The target is a Crp/Fnr family transcriptional regulator from Variovorax.

Target sequence: MYLHSLFKHLPTTEREYLVSRSELKTYRRNERVCATDERIKKVCLVASGLLRVVVDEDVTTDFVREGDLYLHLEATEPTYVLVAALPTSVYFVPADDIWQICREYPQVALELLRLTIERVANLRKHLQQISSNTSEARIACAMHELTLLAPGRNGGYDKRISQGVIASYTALSREVVNRAMRDLQVRGLLRKDRNAVHLQMASKAGTPASLREEIGPPKL

Starting minibinder sequence: RIDFGLDDPDDDKYFMKLFFALQYELIDVVAFRKHHPGGEGDEEDRRMERLIDDLIVRAFAAFARI

The predicted pose of the binder on its target:
């Protein structure tokens, strides 16, 4: 039984039906998510872990986290691929089954609309950061986002998220990201332990916004 | 570009097609910005934002018809 927010209001029988129509797959870090049947459009529901949306070989445009969904348009020449940023479990549900549920249960359609609006808002914020921030500020904002998308057990973000992922998301070279993260570490603004990368949390405010203010605020 | 079949608002699948189209446009906007960092993209950025806004409005209208 899965607890995706899209389906939280469905009767148990309808959720069980969707589970019977779905396929659960697991992916190792850096593994590509590939559809096995190109004739059937699917919805990807992340059960655990983190996916990134990749275009042009190494440009990360977005992330798909636990509780998110992503419409998977399989085509002969795909414009993007999904890649696991962490070990990830995904339910694949036929898009037609999702559409049928939306028609029968308007609350599901409303939740899909809400999730999409939230994604647009996050995209707009990200575009402002890319357009107006210094390299250090872009990296700091990305690390803050990762603390929410892939939290470490005792704070920070999961150390298994590579610097390459940060580079592809911030539109910076791996060398620039590596140098910036080392500089932050020397300055005491970043700490790594066995499981996580931690942002400075002992600032006056004790929040990620304080780190961004010190390095350079994103322009909104 | 990709045709999502948005010509008929009475289509059974129109609501879902809007979300496919919107998701695709979001990918395009970020990819475009990362390939054109030098500011020559301001007009194209506004065009893409207007397209996204149009798709959102159409999605609200389609939801209201459910």
């Amino acid at each position: 039984m899965y607890l995706h927010s899209l389906f939280k209001h469905l009767p148990t029988t309808e959720r069980e039906y969707l589970v019977s129509r779905s396929e659960l797959k697991t992916y190792r870090r850096n593994e590509r998510v590939c559809a096995t049947d190109e004739r059937i459009k699917k919805v990807c529901l992340v059960a655990s872990g983190l996916l990134r949306v990749v275009v042009d070989e190494d440009v990360t445009t977005d992330f798909v986290r636990e509780g998110d969904l992503y419409l998977h348009l399989e085509a002969t020449e795909p414009t993007y691929v999904l890649v696991a940023a962490l070990p990830t479990s995904v339910y694949f549900v036929p898009a037609d089954d999702i559409w049928q549920i939306c028609r029968e249960y308007p609350q599901v359609a409303l939740e899909l609309l809400r999730l999409t609006i939230e994604r647009v808002a996050n995209l707009r914020k990200h575009l402002q950061q890319i357009s107006s921030n210094t390299s250090e500020a872009r990296i700091a904002c990305a690390m803050h986002e990762l603390t929410l998308l892939a939290p470490g057990r005792n704070g920070g973000y999961d150390k298994r998220i590579s610097q390459g992922v940060i580079a592809s998301y911030t539109a910076l070279s791996r060398e620039v990201v590596n140098r910036a993260m080392r500089d932050l570490q020397v300055r005491g603004l970043l700490r790594k332990d066995r499981n996580a990368v931690h942002l400075q949390m002992a600032s006056k405010a004790g929040t990620p916004a304080s780190l961004r203010e010190e390095i350079g605020p994103p322009k909104l | 570009r990709i045709d999502f079949g948005l010509d008929d608002p009475d289509d059974d699948k129109y609501f879902m097609k809007l979300f496919f189209a919107l998701q695709y446009e979001l990918i395009d906007v970020v990819a475009f910005r990362k390939h054109h960092p030098g500011g020559e993209g301001d007009e194209e950025d506004r065009r893409m934002e207007r397209l996204i806004d149009d798709l959102i409005v159409r999605a609200f209208a389609a939801f209201a018809r459910i």

All structures and outcomes described here are computed predictions, and none rests on a measured affinity.

The first variant puts valine in place of the binder's Leu26 and isoleucine in place of its Lys34, both in helix 1. Leu26 rests against the target's Val120 and Leu123, while Lys34 lies along target Val59, Ile130 and Ala171 and hydrogen-bonds to the backbone of Thr60 and Tyr169. The prediction flags little change in affinity, so the starting sequence remains the best design so far. The valine reaches only Leu123, and the isoleucine keeps the lysine's packing without its hydrogen bonds, which suggests that those bonds contribute little on balance.

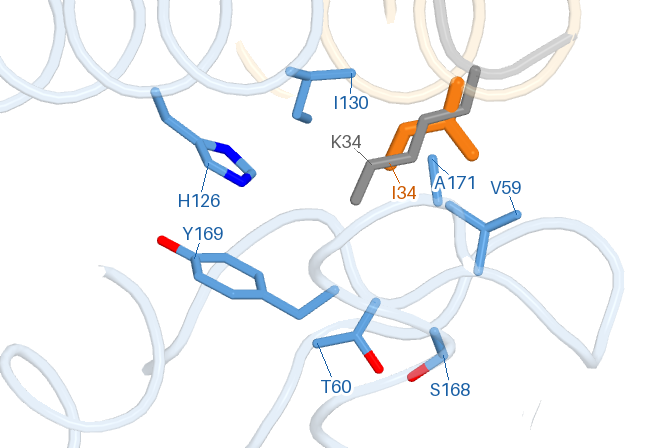
Isoleucine in place of binder Lys34, near target Val59, Ile130 and Ala171, with the old side chain gray, the new one orange and target residues blue. Here and below, any dashes link polar atoms that lie close in one sampled model; a bond that most other predictions lack is treated as absent in the text.

The next variant has leucine in place of the binder's Phe19, a helix 1 residue whose ring sits on the target's Leu112, Leu113 and Thr116. Predicted affinity following this swap turns out far higher, and the variant becomes the best design so far. Leucine touches Leu112 and Thr116, while nearby the binder's Phe20 reaches target His72 and its Gln23 hydrogen-bonds to target Arg119. A few contacts further along the helix lapse. A smaller hydrophobic side chain probably fits this stretch of target helix better than a rigid ring, letting its neighbours settle.

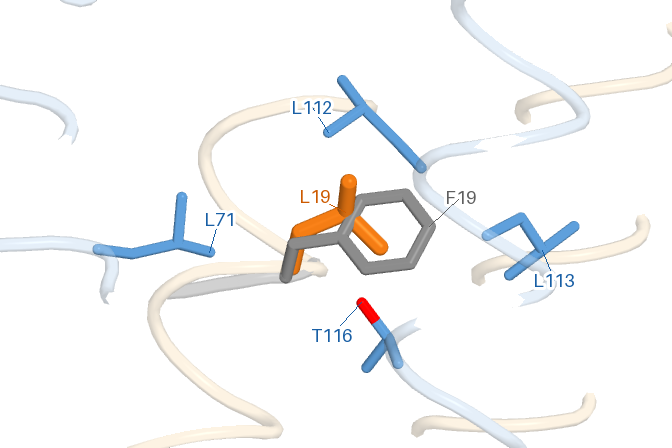
Leucine in place of binder Phe19, beside target Leu71, Leu112, Leu113 and Thr116.

With Leu19 carried forward, phenylalanine goes in place of the binder's Met16, which leans from helix 1 onto target Trp99. This swap is predicted to leave the interaction with the target much as it is, and it is not kept. The ring touches target Ala95, Ile98 and Leu112 as well as Trp99. The hydrophobic patch appears to have room for it, but wider contact brings no evident benefit.

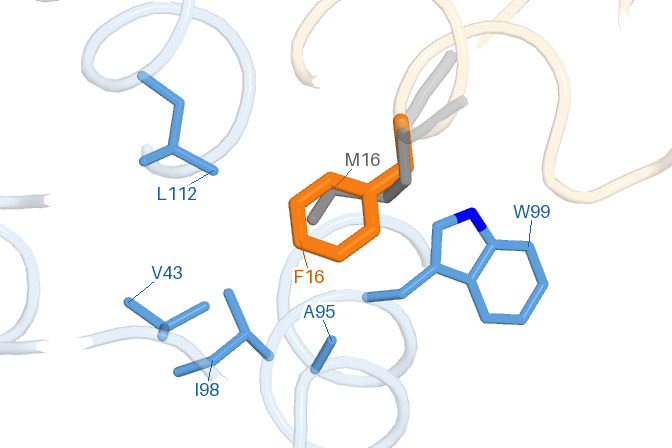
Phenylalanine in place of binder Met16, among target Ala95, Ile98, Trp99 and Leu112.

Another variant combines phenylalanine in place of the binder's Asp12 with glycine in place of its Ile52. Asp12, in the loop before helix 1, makes a backbone hydrogen bond to target Trp99 and a salt bridge with Arg103; Ile52, in helix 2, only grazes target Val120 and Arg124. If the binder undergoes both swaps, its complex is expected to form far less readily, and the pair is dropped. The binder shifts, with the new ring against target Trp99, Cys102, Ala109 and Leu112, and the salt bridge from binder Lys13 to target Asp96 breaks. The ring may pull the loop out of position, or glycine may destabilize helix 2, but the effects cannot be separated.

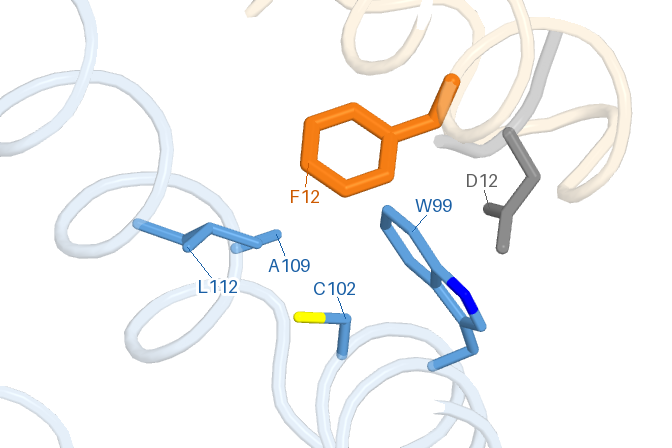
Phenylalanine in place of binder Asp12, near target Trp99, Cys102, Ala109 and Leu112, with the old binder laid onto the new pose.

At the end of helix 1, tyrosine goes in place of the binder's Arg33 and methionine in place of its His35. Arg33 lies against target Leu127, and His35 hydrogen-bonds to target Asp58 and touches Val59. In this variant the modelled interaction is greatly weakened, so neither swap is retained. The binder cannot be placed reliably, leaving no new contacts to interpret. Losing a charge and a hydrogen-bond donor at a partly polar edge is one possible cause, though either swap could be responsible.

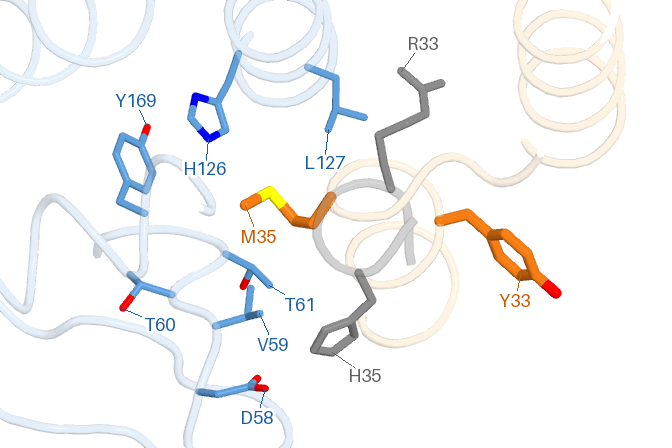
Tyrosine in place of binder Arg33 and methionine in place of His35, laid onto the earlier pose near target Asp58, Val59 and Leu127.

Methionine in place of the binder's Arg33 is then paired with glutamate in place of its Phe60. The arginine touches target Leu127, and Phe60, in helix 2, covers target Leu113 and Ile117. The prediction flags a large loss of affinity, and the best design so far stands. No trustworthy arrangement of the complex emerges. A carboxylate would plausibly be costly against those hydrophobic residues, but this variant and the preceding one both remove Arg33, so that loss may also matter.

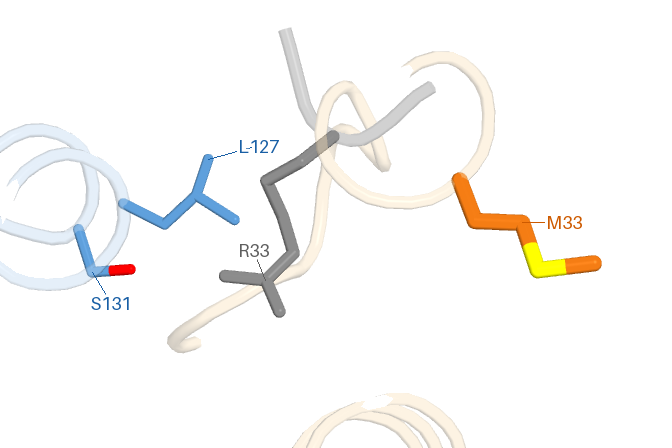
Methionine in place of binder Arg33, laid onto the earlier pose beside target Leu127 and Ser131.

A single swap puts arginine in place of the binder's His35, the partner of target Asp58 and Val59. Computed affinity turns out essentially unchanged, and histidine stays. Arginine forms salt bridges with target Asp56 and Asp58, hydrogen-bonds to the backbone of Val55 and still touches Val59. Its charge suits this acidic edge, but the cost of shedding water and fixing a long side chain may cancel the gain.

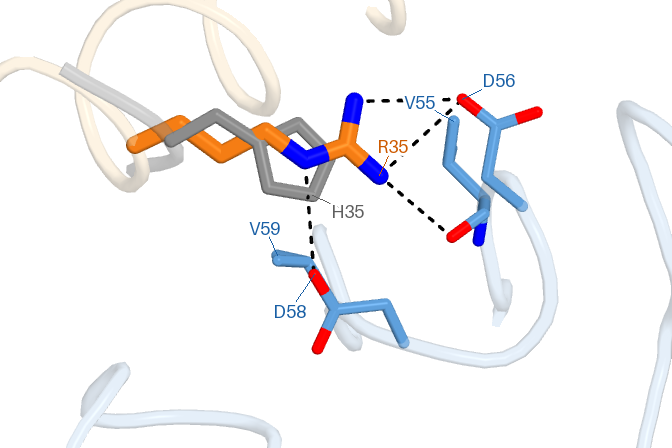
Arginine in place of binder His35, beside target Val55, Asp56, Asp58 and Val59.

The following variant carries leucine in place of the binder's Met16, which rests on target Trp99. The swap leaves the predicted strength of the interaction about the same and is set aside. Leucine keeps Trp99 and adds target Ala95. Since methionine, phenylalanine and leucine fare alike, this site seems to accept hydrophobic side chains of quite different shapes.

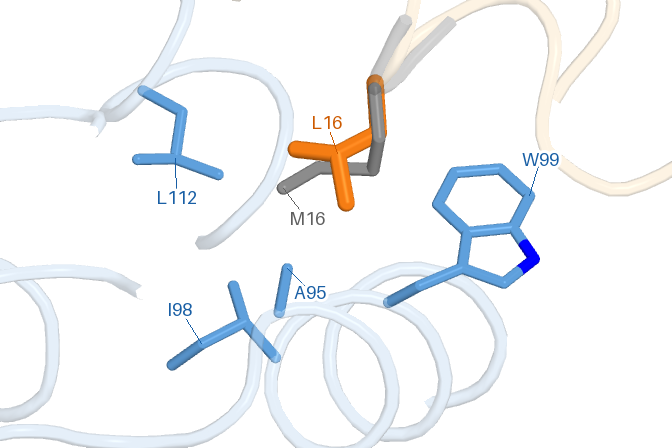
Leucine in place of binder Met16, near target Ala95, Ile98, Trp99 and Leu112.

Alanine in place of the binder's Leu26 comes together with valine in place of its Asp45. Leu26 here contacts target Arg119, Val120 and Leu123, whereas Asp45, in helix 2, has no lasting contact with the target. With these swaps the complex is expected to form more readily, and the variant becomes the best design so far. Alanine still touches Val120 and Leu123, and valine just brushes target Leu127. Binder Val29 and Arg33 gain contact with target Leu127 and Ile130, respectively. A short side chain may let helix 1 sit more comfortably, or removing the charge at position 45 may help. Neither swap is isolated, and the earlier variant with valine at position 26 shows no gain.

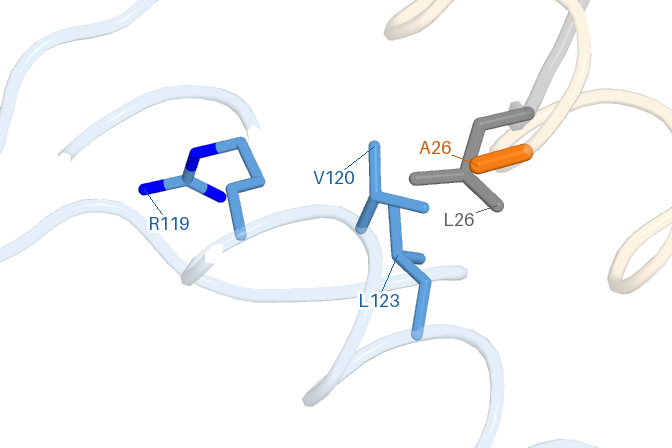
Alanine in place of binder Leu26, facing target Arg119, Val120 and Leu123.

On the binder that now carries Leu19, Ala26 and Val45, glutamine goes in place of Phe20 and tyrosine in place of Gln23, both in helix 1. Phe20 touches target Lys41, Leu71, His72 and Ala95; Gln23 meets target Tyr70, Leu71 and Arg119 and hydrogen-bonds to the Leu71 backbone. In this variant the modelled interaction is preserved, and the pair is not adopted. The new glutamine lies on target Leu71 and Leu73, while the tyrosine hydrogen-bonds to target Asp62 and Arg119 and reaches Leu123. Binder Tyr24 loses its bonds to the target backbone, so gains and losses may offset each other.

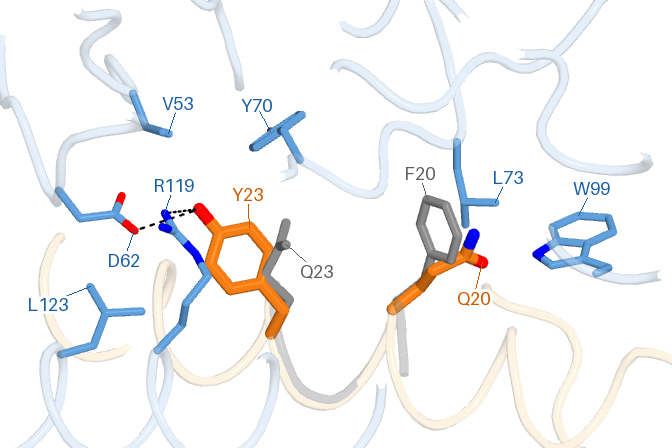
Tyrosine in place of binder Gln23 and glutamine in place of Phe20, among target Asp62, Tyr70, Leu73, Arg119 and Leu123.

Next comes phenylalanine in place of the binder's Tyr24. This helix 1 tyrosine sits against target Leu73 and Tyr80 and hydrogen-bonds to Tyr70 and the backbone of Leu71 and Leu73. The prediction marks the swap as roughly neutral for affinity, and tyrosine remains. Phenylalanine nestles against target Tyr70, Leu73 and Tyr80, which suggests that the ring can do the job without the hydroxyl.

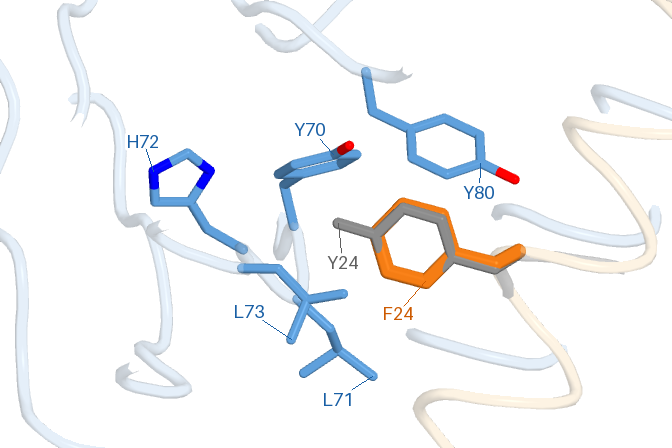
Phenylalanine in place of binder Tyr24, beside target Tyr70, Leu71, Leu73 and Tyr80.

Arginine in place of the binder's Asp12 is combined with asparagine in place of its Phe63. Asp12 hydrogen-bonds to target Trp99 and pairs with Arg103, and Phe63, in helix 2, lies over target Ala109, Leu110 and Leu113. Predicted affinity turns out about the same, and neither swap is carried forward. Arginine keeps the backbone bond to Trp99 despite bringing a like charge near Arg103, and asparagine still touches Leu110 and Leu113. The salt bridge thus seems dispensable, and its loss alone is unlikely to explain the earlier result with phenylalanine at position 12.

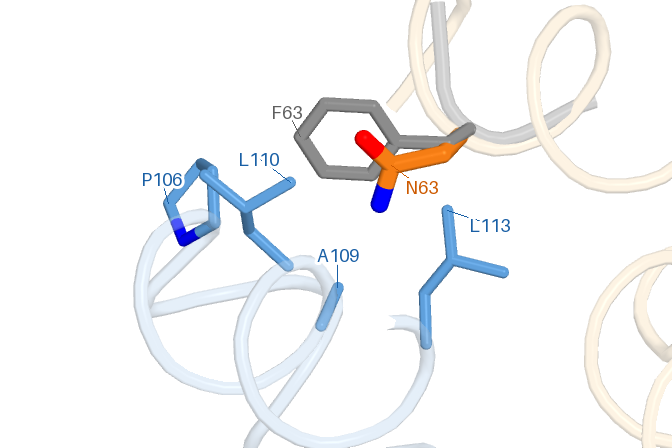
Asparagine in place of binder Phe63, near target Pro106, Ala109, Leu110 and Leu113.

In the loop between the binder's helices, asparagine goes in place of Pro37, which makes no consistent contact with the target. The swap is predicted to leave the interaction alone and is not kept. Asparagine finds no stable partner either, so the position probably lies too far from the target to matter much.

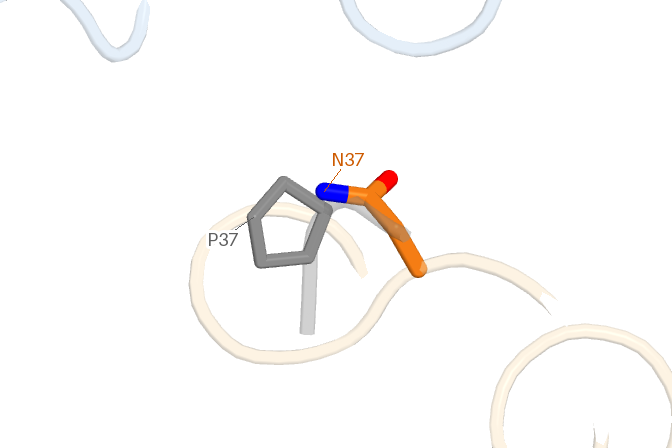
Asparagine in place of binder Pro37, with no target residue close enough to be drawn.

Another variant has isoleucine in place of the binder's Phe63, the ring covering target Ala109, Leu110 and Leu113. If the binder takes this swap, its complex is expected to form about as readily, so phenylalanine stays. Isoleucine reaches the same residues, implying that this aliphatic patch has no particular need for an aromatic partner.

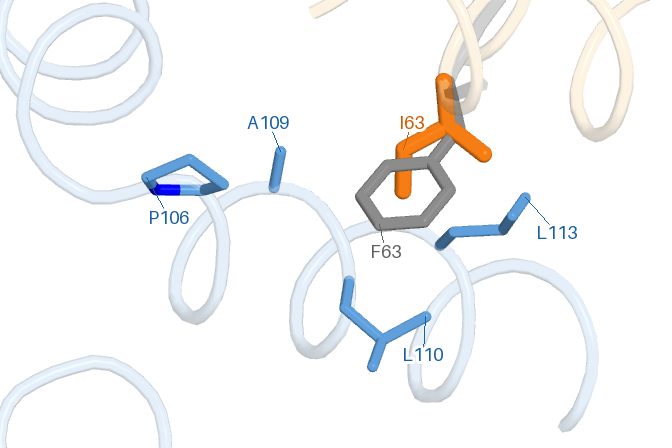
Isoleucine in place of binder Phe63, beside target Pro106, Ala109, Leu110 and Leu113.

Also in helix 2, phenylalanine goes in place of the binder's Ile56, which touches target Ile117. In this variant the computed interaction holds at about the same strength, and the best design so far is unchanged. The ring extends to target Val120, but binder Leu22 loses its own contact with that residue, and binder Ile27 parts from target Val53. The added bulk seems merely to redistribute the packing.

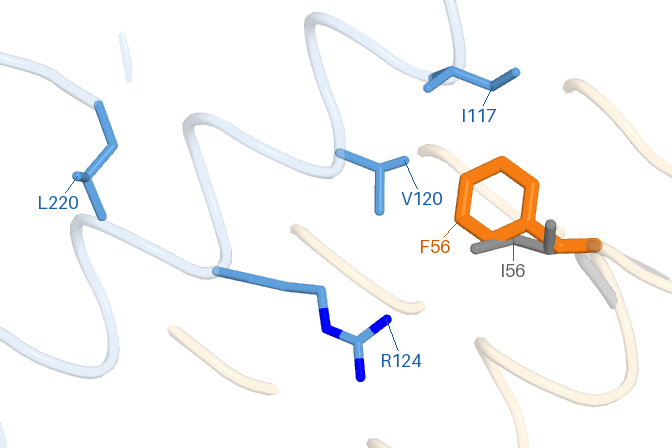
Phenylalanine in place of binder Ile56, near target Ile117, Val120 and Arg124.

Glutamine in place of the binder's Arg1 accompanies phenylalanine in place of its Lys34. The terminal arginine only skims target Thr79 and Tyr80. Lys34 runs along target Val59, Ile130 and Ala171 and hydrogen-bonds to His126 and the backbone of Thr60 and Tyr169. The prediction signals no appreciable change in affinity, and the pair is set aside. Glutamine lightly touches target Glu77, and the ring meets target Val59, Ser168 and Ala171. As with isoleucine at position 34, nonpolar packing appears able to stand in for the lysine's hydrogen bonds.

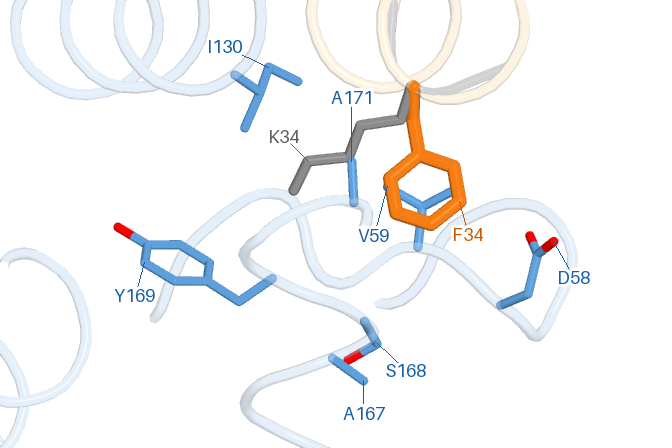
Phenylalanine in place of binder Lys34, among target Val59, Ile130, Ser168, Tyr169 and Ala171.

A further variant puts glutamine in place of the binder's Ile27 and leucine in place of its Phe63. Ile27, in helix 1, is surrounded by target Val53, Thr61, Tyr70, Tyr80 and Leu123, and Phe63 rests on target Ala109, Leu110 and Leu113. Modelled affinity turns out much the same, and neither swap is retained. Leucine keeps the phenylalanine's partners. Glutamine loses Val53 but hydrogen-bonds to target Asp62 and Tyr70, which may compensate for placing an amide in a partly hydrophobic pocket.

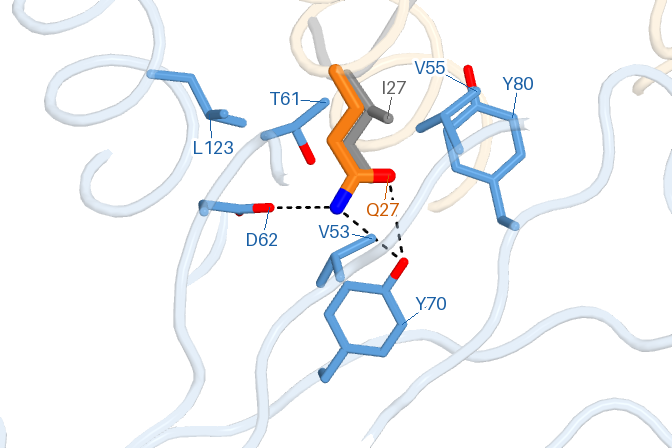
Glutamine in place of binder Ile27, among target Val53, Thr61, Asp62, Tyr70, Tyr80 and Leu123.

The best design overall carries leucine in place of Phe19, alanine in place of Leu26 and valine in place of Asp45. It ranks far above the start in predicted binding, and its interface is modelled with confidence.

Final sequence: RIDFGLDDPDDDKYFMKLLFALQYEAIDVVAFRKHHPGGEGDEEVRRMERLIDDLIVRAFAAFARI

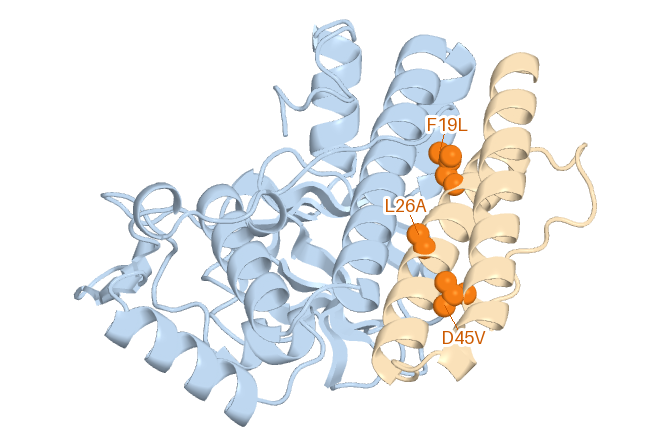
The whole final complex, with the target pale blue, the binder pale orange and the side chains that differ from the start as orange spheres.

Against this target, the predictions favor a hydrophobic helical face of moderate bulk, laid along the target helix from Ala109 to Leu127. The clearest preference is for leucine over phenylalanine at binder position 19, opposite target Leu112 and Thr116. Alanine at 26 and valine at 45 are favored as a pair. Binder Leu22, Ile56, Phe60 and Phe63 extend this face, with position 56 accepting a ring and position 63 accepting smaller side chains. Binder position 16 suits various hydrophobic residues against target Trp99, and position 24 suits either tyrosine or phenylalanine. Binder positions 20, 23 and 27, near target Tyr70 and Leu71, tolerate polar groups in variants that find new hydrogen bonds.

Around that core, the favored binder keeps salt bridges from Lys13 to target Asp96 and from Glu49 and Asp53 to target Arg124, although no swap tests them directly. Binder position 34 accepts lysine or a hydrophobic residue, and position 35 accepts histidine or arginine beside target Asp56 and Asp58. The changes to avoid are known only from paired swaps: phenylalanine at 12 with glycine at 52, and replacement of Arg33 together with either methionine at 35 or glutamate at 60. Extra bulk or extra salt bridges do not by themselves improve predicted binding, which appears to depend more on how well the helices fit together.